The target was the DRTGG domain from Eubacteriales.

Target sequence: MTVGQLIRKGLFGVLNSGNEDSVISNVFSCDLLSLAMTKDLNGCAWFTVIGNVNTIAVAAHTGASCVVLCEKVKPDADALLKAQEHNIALFVSDKPVFDSAAELYAITDV

Starting antibody Fv, numbered sequentially along each chain: VH: QITLKESGPTLVKPTQTLTLTCTVSGFPVADSILNWIRQPPGKALEWLGVINRYDFKRYNAAFMSRLTITKDNSKNQVVLTMNNMDPVDTATYYCARDEWLGSDVDLLYWGQGTLVTVSS VL: DIQMTQSPSSLSASVGDRVTITCKASQDIDKELAWYQQKPGKAPKLLIYDASSLQTGVPDRFSGSGYGTDFTFTISSLQPEDIATYFCQQEDSLTLTFGQGTKLEIK

Modelled complex:
């Protein structure tokens, strides 16, 4: 599945499209930015409740295909601008982190 | 009951700007994914663009230089603005709401459409 | 953009006939395809989503199949009220594209 396909499915609210050709092959969940920073997130959709500019910086550094902000969290204004500037796909889910990740996983595993 | 209704001018002169309003009832525009689609007489449907509840917008690349979609949550309306109209832009214009079906969203709810004629 | 090539462009059939319409995508779109019915002067009506899933309230004489690039829409037994133009639409990319339609007539 690509970021563009996820946008088209409408499973999550879209805040920024990012690189629509990026492949999503796995899910990742972490709310500790210092730990997430240590991971290789290439091909991952990253589910978190931390919606600040540092989340976007970590996503760019780790190669995450997208960020999904769970629990109806809205990004700070500067986080959204940074996602636009760095071409990072940014989504919103109304559900908790695990449920959101499970939903994406379920529609990719058919 | 969910309904959508397109309103605006039925005749526009070449080079003028078209403004169409989609008025929605039965659900909040603030919670919706709304599309504009047009159909030239006797031709295929052409998707123009979409706006979601977070003001994320995407336009068909063929129209993006002259196309703007905005929403007014207080009036429950979505507005299409299309600059520099040309006779080839003569079409029936529809607004349509995406709905979650199965594993994705689909264009389930459509307005009745409004014919816009562009001529001198 | 993903081009949708629909055939035939028009079709004439008798009540009770099996009708088949095909749609070909210019690239692999998985199952991300919808079928619509449009009657004269009316907006399109969604019949089938995800290539084969029947929308609520749509008679089961309508069906769809396919995966990848080649898709088929079938009316198992044509009824007089099925006079319409039928469109496929891909939903795999953000730029939605539609087939040019098949005008279906009785007789």
């Amino acid at each position: 599945m690509t970021v563009g396909q996820l946008i088209r499915k409408g499973l999550f609210g879209v805040l920024n499209s990012g690189n629509e050709d990026s492949v999503i092959s796995n899910v990742f969940s972490c709310d500790l930015l210092s730990l997430a920073m240590t991971k290789d997130l290439n091909g991952c959709a990253w589910f978190t409740v931390i919606g600040n500019v540092n989340t976007i910086a970590v996503a760019a550094h780790t190669g995450a295909s997208c960020v999904v902000l769970c629990e109806k969290v809205k990004p700070d204004a500067d986080a959204l601008l940074k996602a636009q500037e760095h071409n990072i796909a940014l989504f919103v889910s109304d559900k908790p982190v695990f449920d959101s990740a499970a939903e994406l996983y379920a529609i990719t595993d058919v | 009951q969910i309904t959508l209704k397109e309103s605006g001018p039925t005749l526009v002169k070449p080079t003028q700007t078209l403004t169409l309003t989609c008025t929605v009832s039965g659900f909040p525009v603030a919670d919706s994914i709304l599309n504009w689609i047009r159909q030239p007489p006797g031709k295929a449907l052409e998707w123009l663009g979409v706006i979601n509840r977070y003001d994320f917008k995407r336009y068909n690349a063929a129209f993006m230089s002259r196309l703007t979609i905005t929403k007014d949550n207080s009036k429950n309306q979505v507005v299409l603005t299309m600059n520099n109209m040309d006779p080839v832009d003569t079409a029936t214009y529809y607004c349509a709401r995406d709905e979650w079906l199965g594993s994705d969203v689909d264009l389930l709810y459509w307005g009745q459409g409004t014919l816009v004629t562009v001529s001198s | 953009d993903i081009q949708m090539t629909q055939s035939p462009s028009s079709l004439s059939a008798s009540v009770g006939d099996r009708v088949t319409i095909t749609c070909k995508a210019s690239q692999d779109i998985d199952k991300e395809l919808a079928w619509y019915q449009q009657k004269p002067g009316k907006a399109p009506k969604l019949l089938i989503y995800d290539a084969s899933s029947l929308q609520t309230g749509v008679p089961d004489r309508f069906s769809g199949s396919g995966y990848g690039t080649d898709f088929t829409f079938t009316i198992s037994s044509l009824q007089p009220e099925d006079i319409a133009t039928y469109f496929c639409q891909q939903e795999d990319s953000l730029t939605l594209t539609f087939g040019q339609g098949t005008k279906l007539e009785i007789k």

All structures and effects on binding were computed rather than measured.

The first variant combined F to Y at heavy-chain position 56 (CDR-H2) with E to D at light-chain position 91 (CDR-L3). F56 had packed against target V14, N16 and S17, and E91 had formed a salt bridge with target R8. The pair was classified as reducing predicted affinity and was set aside. No reliable pose emerged. An added hydroxyl may have disturbed the packing, or the shorter acid may have fallen short of the arginine.

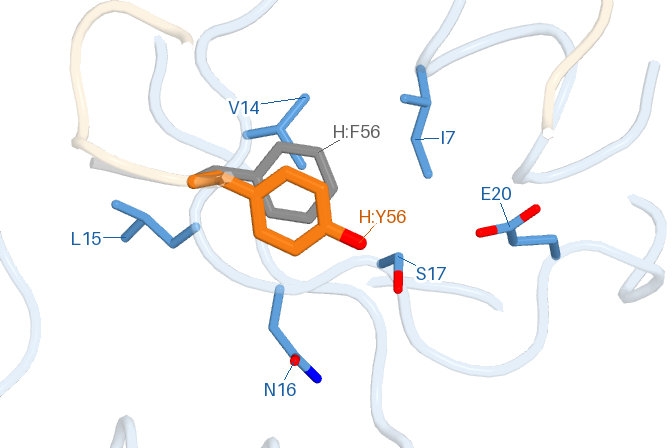
Heavy-chain F to Y at position 56 is overlaid on the earlier pose, with the old side chain gray, the new one orange and target residues including V14, N16 and S17 blue. These views use one predicted model apiece and draw its polar contacts as dashes; the description keeps to bonds found in a majority of the models.

In CDR-H2, R to K at heavy-chain position 53 was paired with Y to W at position 54. R53 had formed a salt bridge with target D94, while Y54 had rested on target G13, L15 and V92. Owing to these substitutions, the modelled interaction was undermined, and neither was kept. The binding geometry was uncertain, leaving lysine's shorter reach and tryptophan's bulk as possible causes.

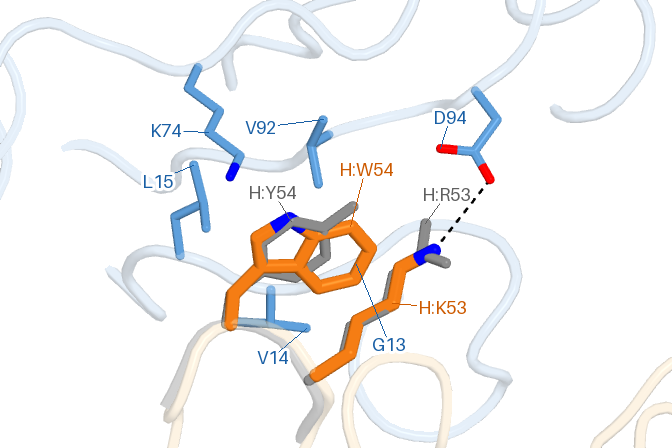
Heavy-chain R to K at position 53 and Y to W at position 54 are shown with target G13, L15, V92 and D94.

Next came N to P at heavy-chain position 52 (CDR-H2) and S to P at heavy-chain position 103 (CDR-H3). N52 had hydrogen-bonded to the backbone of target V14, whereas S103 had only grazed target K9. This binder was predicted to engage the target less tightly than the starting design and was dropped. It could not be placed with confidence. Proline cannot donate a hydrogen bond and restricts the backbone, which might have hindered either loop.

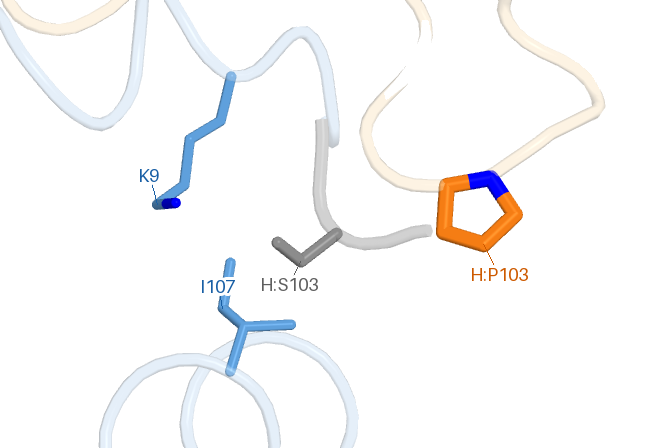
Heavy-chain S to P at position 103 is overlaid on the earlier pose beside target K9 and I107.

L to D at light-chain position 96 (CDR-L3) replaced a side chain that had packed against target R8. Predicted binding deteriorated, so leucine stayed. Although an acid might seem a natural partner for arginine, no dependable pose resulted, suggesting that this position needed nonpolar contact more than charge.

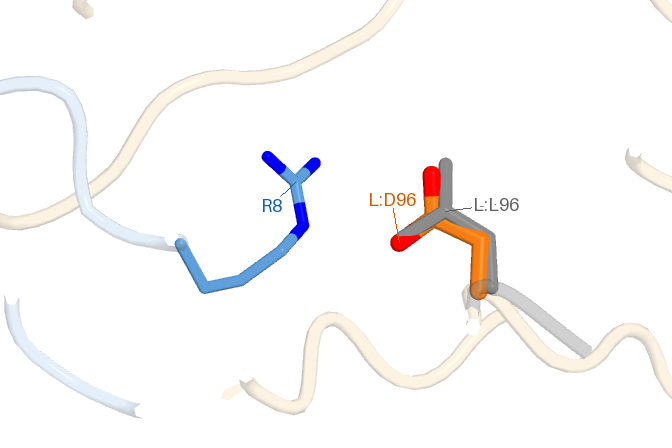
Light-chain L to D at position 96 is overlaid on the earlier pose beside target R8.

L to E at light-chain position 96 was then combined with D to Q at heavy-chain position 98 (CDR-H3). Both original residues lay by target R8, the leucine packing against it and the aspartate only brushing it. Carrying both, the modelled complex appeared less stable than the starting design, which remained the best design so far. Its arrangement was unresolved. The result was consistent with a preference for leucine at position 96, although the heavy-chain substitution may have contributed.

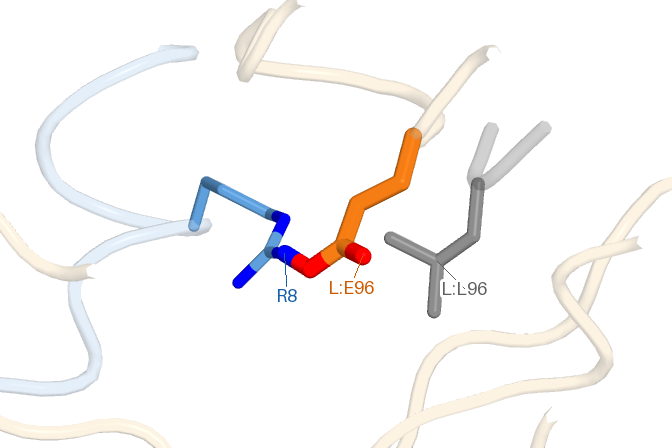
Light-chain L to E at position 96 is shown with target R8.

S to K at heavy-chain position 103 revisited the serine that had grazed target K9. The substitution was classified as strongly enhancing predicted affinity and was carried forward. K103 made a backbone hydrogen bond with target K9, packed against I107 and hydrogen-bonded to the backbone of T108. The pose also shifted. Heavy-chain Y54 left target L15 and V92 to pack against F12 and hydrogen-bond to the L11 backbone, heavy-chain F56 reached target I7, and heavy-chain N52 lost its bond to target V14. Lysine's long aliphatic stem and polar tip probably engaged a C-terminal patch beyond serine's reach.

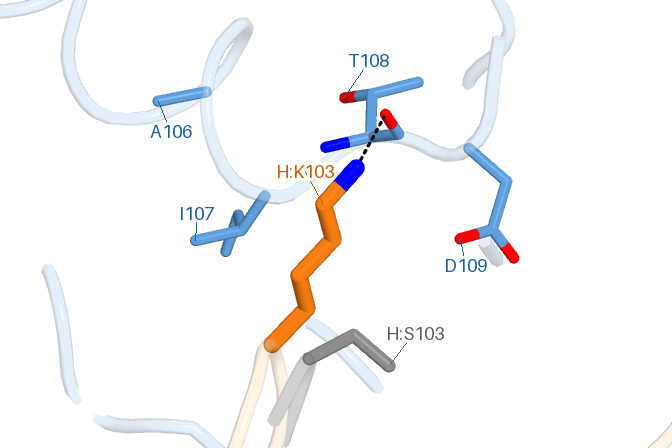
Heavy-chain S to K at position 103 is shown near target I107, T108 and D109, with the earlier binder overlaid on the new pose.

E to T at light-chain position 91 replaced a glutamate that now made only marginal contact with target R8. Owing to this substitution, the computed interaction was reinforced, and threonine was retained. Its contact with R8 was also marginal, so the contacts did not explain the gain.

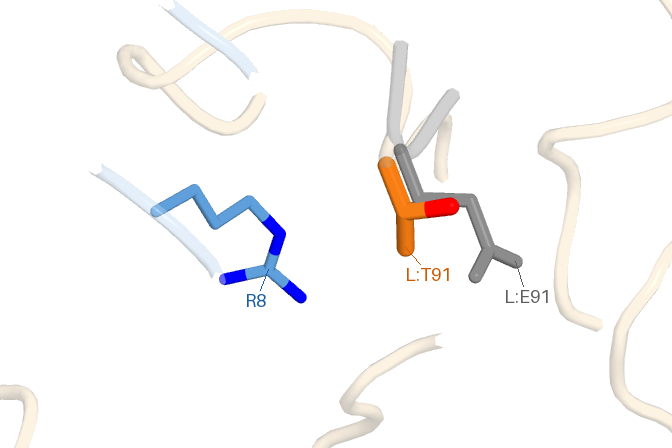
Light-chain E to T at position 91 is shown with target R8.

R to Q at heavy-chain position 53 removed a charge that by then only skirted target G10. The binder bearing it was predicted to engage less tightly than the best design so far, and arginine stayed. Q53 lightly touched target G13. Heavy-chain N52 and Y54 returned to their starting partners, giving up Y54's contacts with target L11 and F12, and heavy-chain F56 lost target I7. Arginine may therefore have helped to position CDR-H2 despite making little contact itself.

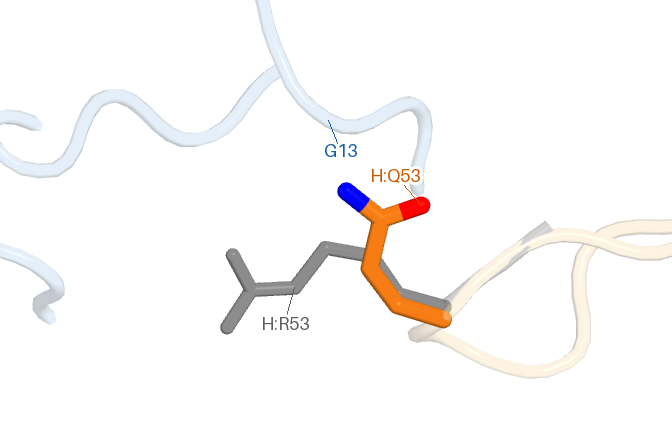
Heavy-chain R to Q at position 53 is shown near target G13, with the earlier binder overlaid on the new pose.

V to Y at heavy-chain position 105 (CDR-H3) altered a residue that had packed against target R8 and K9 and made a backbone hydrogen bond with R8. Predicted binding deteriorated sharply, and the variant was discarded. No convincing pose was found, plausibly because the large ring could not fit where the loop approached the target so closely.

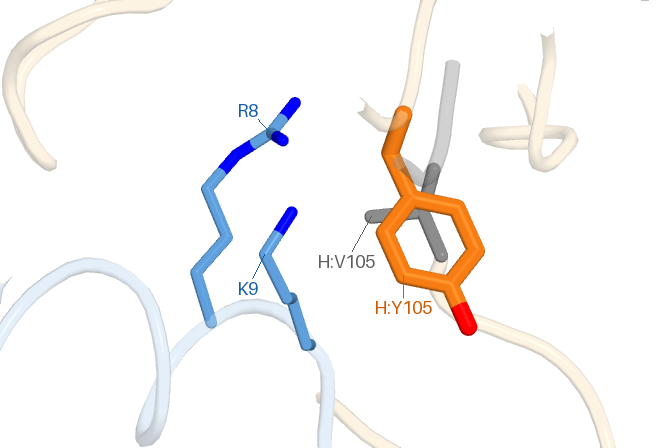
Heavy-chain V to Y at position 105 is shown with target R8 and K9.

F to M at heavy-chain position 56 replaced the ring lying against target I7 and V14. Carrying methionine, the modelled complex appeared far less stable than the best design so far, so phenylalanine remained. The new contacts could not be established. Together with the earlier tyrosine-containing variant, this suggested that the hydrophobic patch preferred a rigid, wholly nonpolar ring.

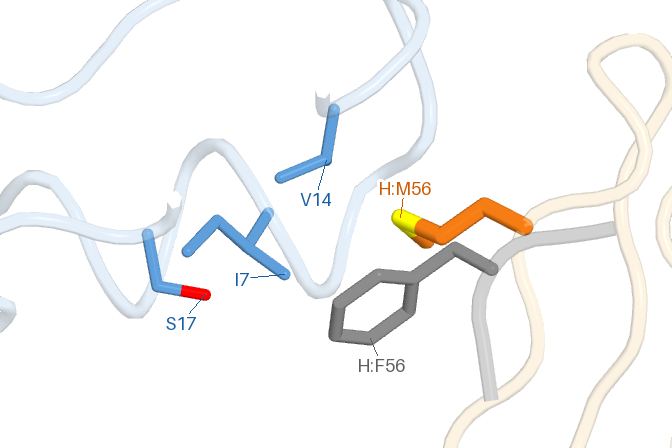
Heavy-chain F to M at position 56 is shown with target I7, V14 and S17.

Another variant joined I to T at heavy-chain position 33 (CDR-H1) with D to T at heavy-chain position 98. I33 had lightly touched target R8, K9 and G10, and D98 by this stage formed a salt bridge with R8. The pair was classified as strongly reducing predicted affinity and was rejected. It yielded no trustworthy pose. Removing the charge beside R8 was a plausible cause, but could not be separated from the loss of hydrophobic bulk at position 33.

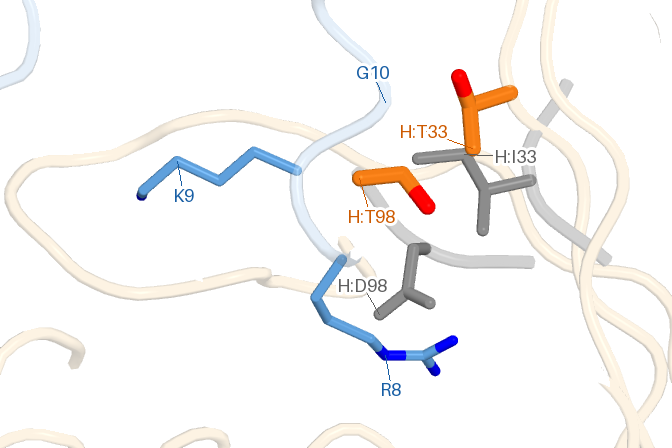
Heavy-chain I to T at position 33 and D to T at position 98 are shown with target R8, K9 and G10.

N to Q at heavy-chain position 52 was tested with T to P at light-chain position 95 (CDR-L3). N52 now only brushed target I7 and G10, and T95 had no persistent target contact. Owing to the pair, the predicted interaction was reinforced, and both were carried forward. Q52 hydrogen-bonded to the backbone of target I7, while P95 still lacked a steady partner. In the heavy chain, I33 gained packing against target G10, R58 hydrogen-bonded to target S17, and Y54 exchanged target L11 and F12 for V92. Light-chain D92 lost a backbone hydrogen bond with target Q5. Glutamine's extra reach, a stiffening of CDR-L3 by proline, or both could have been responsible.

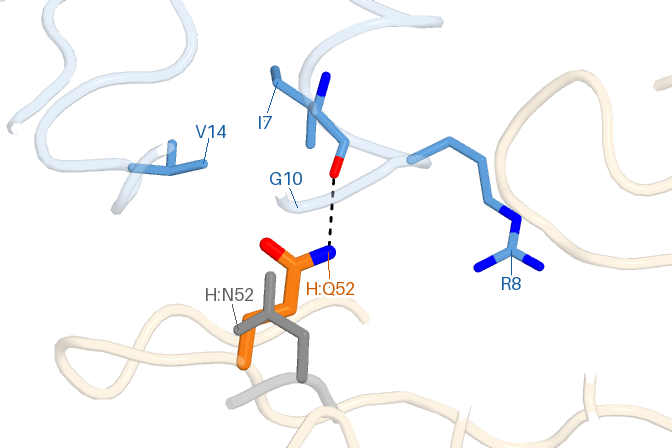
Heavy-chain N to Q at position 52 is shown with target I7, R8, G10 and V14.

S to Q at light-chain position 93 (CDR-L3) lengthened a residue at the fringe of target R8. This binder was expected to engage about as tightly as the best design so far and was not adopted. Glutamine likewise only grazed R8, so its added length apparently found no useful partner.

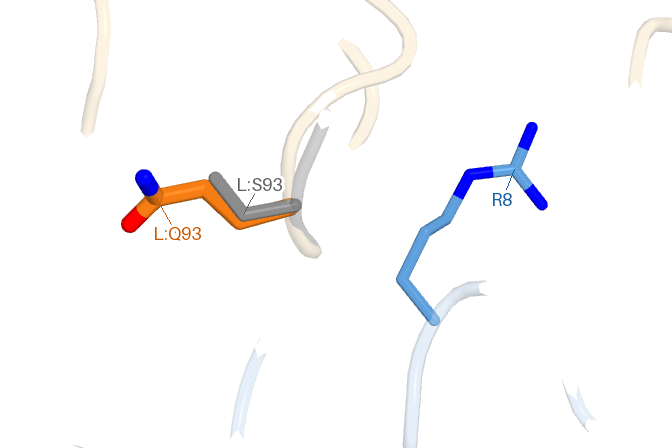
Light-chain S to Q at position 93 is shown with target R8.

Y to M at heavy-chain position 54 replaced the ring resting on target G13 and V92. Predicted binding held roughly steady, and tyrosine was kept. Methionine preserved the packing against G13 but not V92, implying that neither the ring nor the V92 contact was essential.

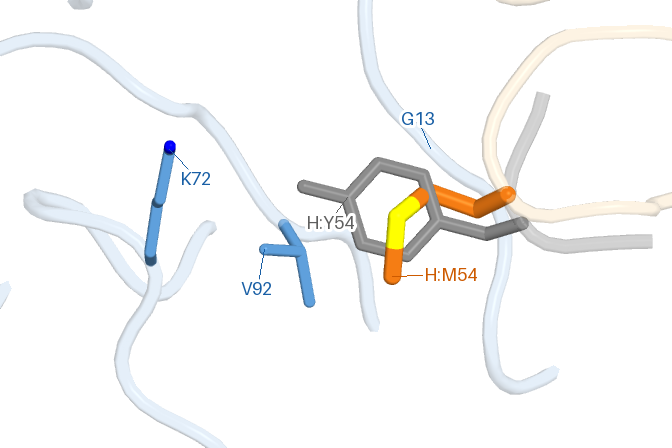
Heavy-chain Y to M at position 54 is shown with target G13, K72 and V92.

D to N at light-chain position 92 (CDR-L3) neutralized a residue that had packed against target Q5 and hydrogen-bonded to it. Carrying asparagine, the modelled complex appeared about as stable as the best design so far, which was left unchanged. N92 kept the packing but lost the hydrogen bond. Light-chain E32 (CDR-L1) gained a hydrogen bond to target Q5 and a salt bridge with target K9, which may have compensated.

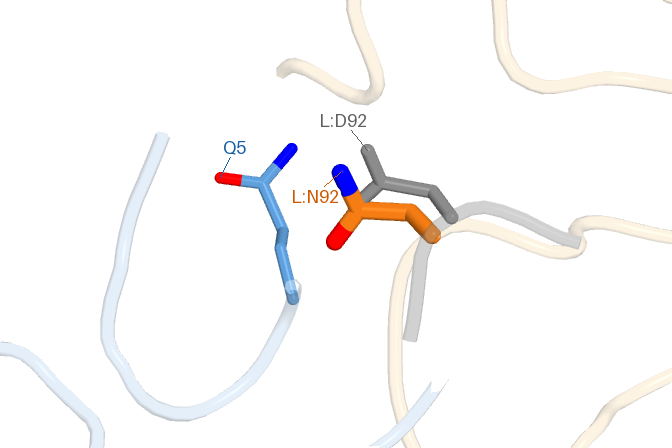
Light-chain D to N at position 92 is shown with target Q5.

The best design overall carried N to Q at heavy-chain position 52, S to K at heavy-chain position 103, E to T at light-chain position 91 and T to P at light-chain position 95. Its interface was modelled with confidence, and it was predicted to bind far better than the starting design.

Final sequence: VH: QITLKESGPTLVKPTQTLTLTCTVSGFPVADSILNWIRQPPGKALEWLGVIQRYDFKRYNAAFMSRLTITKDNSKNQVVLTMNNMDPVDTATYYCARDEWLGKDVDLLYWGQGTLVTVSS VL: DIQMTQSPSSLSASVGDRVTITCKASQDIDKELAWYQQKPGKAPKLLIYDASSLQTGVPDRFSGSGYGTDFTFTISSLQPEDIATYFCQQTDSLPLTFGQGTKLEIK

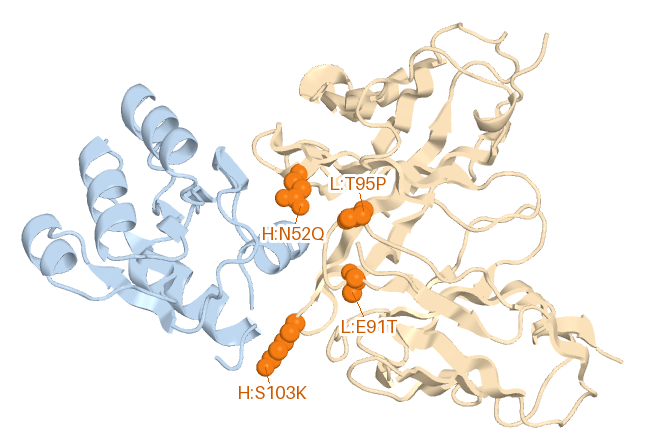
The whole final complex is shown with the target pale blue, the binder pale orange and the side chains that differ from the start as orange spheres.

Taken together, the predictions favored a binder that surrounded target R8 and K9 with a mixture of charged, polar and nonpolar groups. In the final model, R8 formed a salt bridge with heavy-chain D98, hydrogen-bonded with light-chain T91 and packed against light-chain L94 and L96. K9 paired with heavy-chain D104 and lay against heavy-chain W100 and the compact V105. The largest predicted gain came from a long, basic side chain at heavy-chain position 103, which ultimately packed against target I107 and formed a salt bridge with target D109. In heavy-chain CDR-H2, the favored arrangement placed F56 on target I7 and V14, the amide of Q52 at the I7 backbone and R58 by target S17 and E20, with arginine retained at position 53.

Heavy-chain position 54 tolerated methionine, and light-chain positions 92 and 93 tolerated amides. The predictions disfavored an acid at light-chain position 96 and, in the heavy chain, a bulky ring at position 105, methionine in place of the ring at position 56 and glutamine at position 53. Removing the acid at heavy-chain position 98 also appeared unfavorable, although it was tested only alongside other substitutions.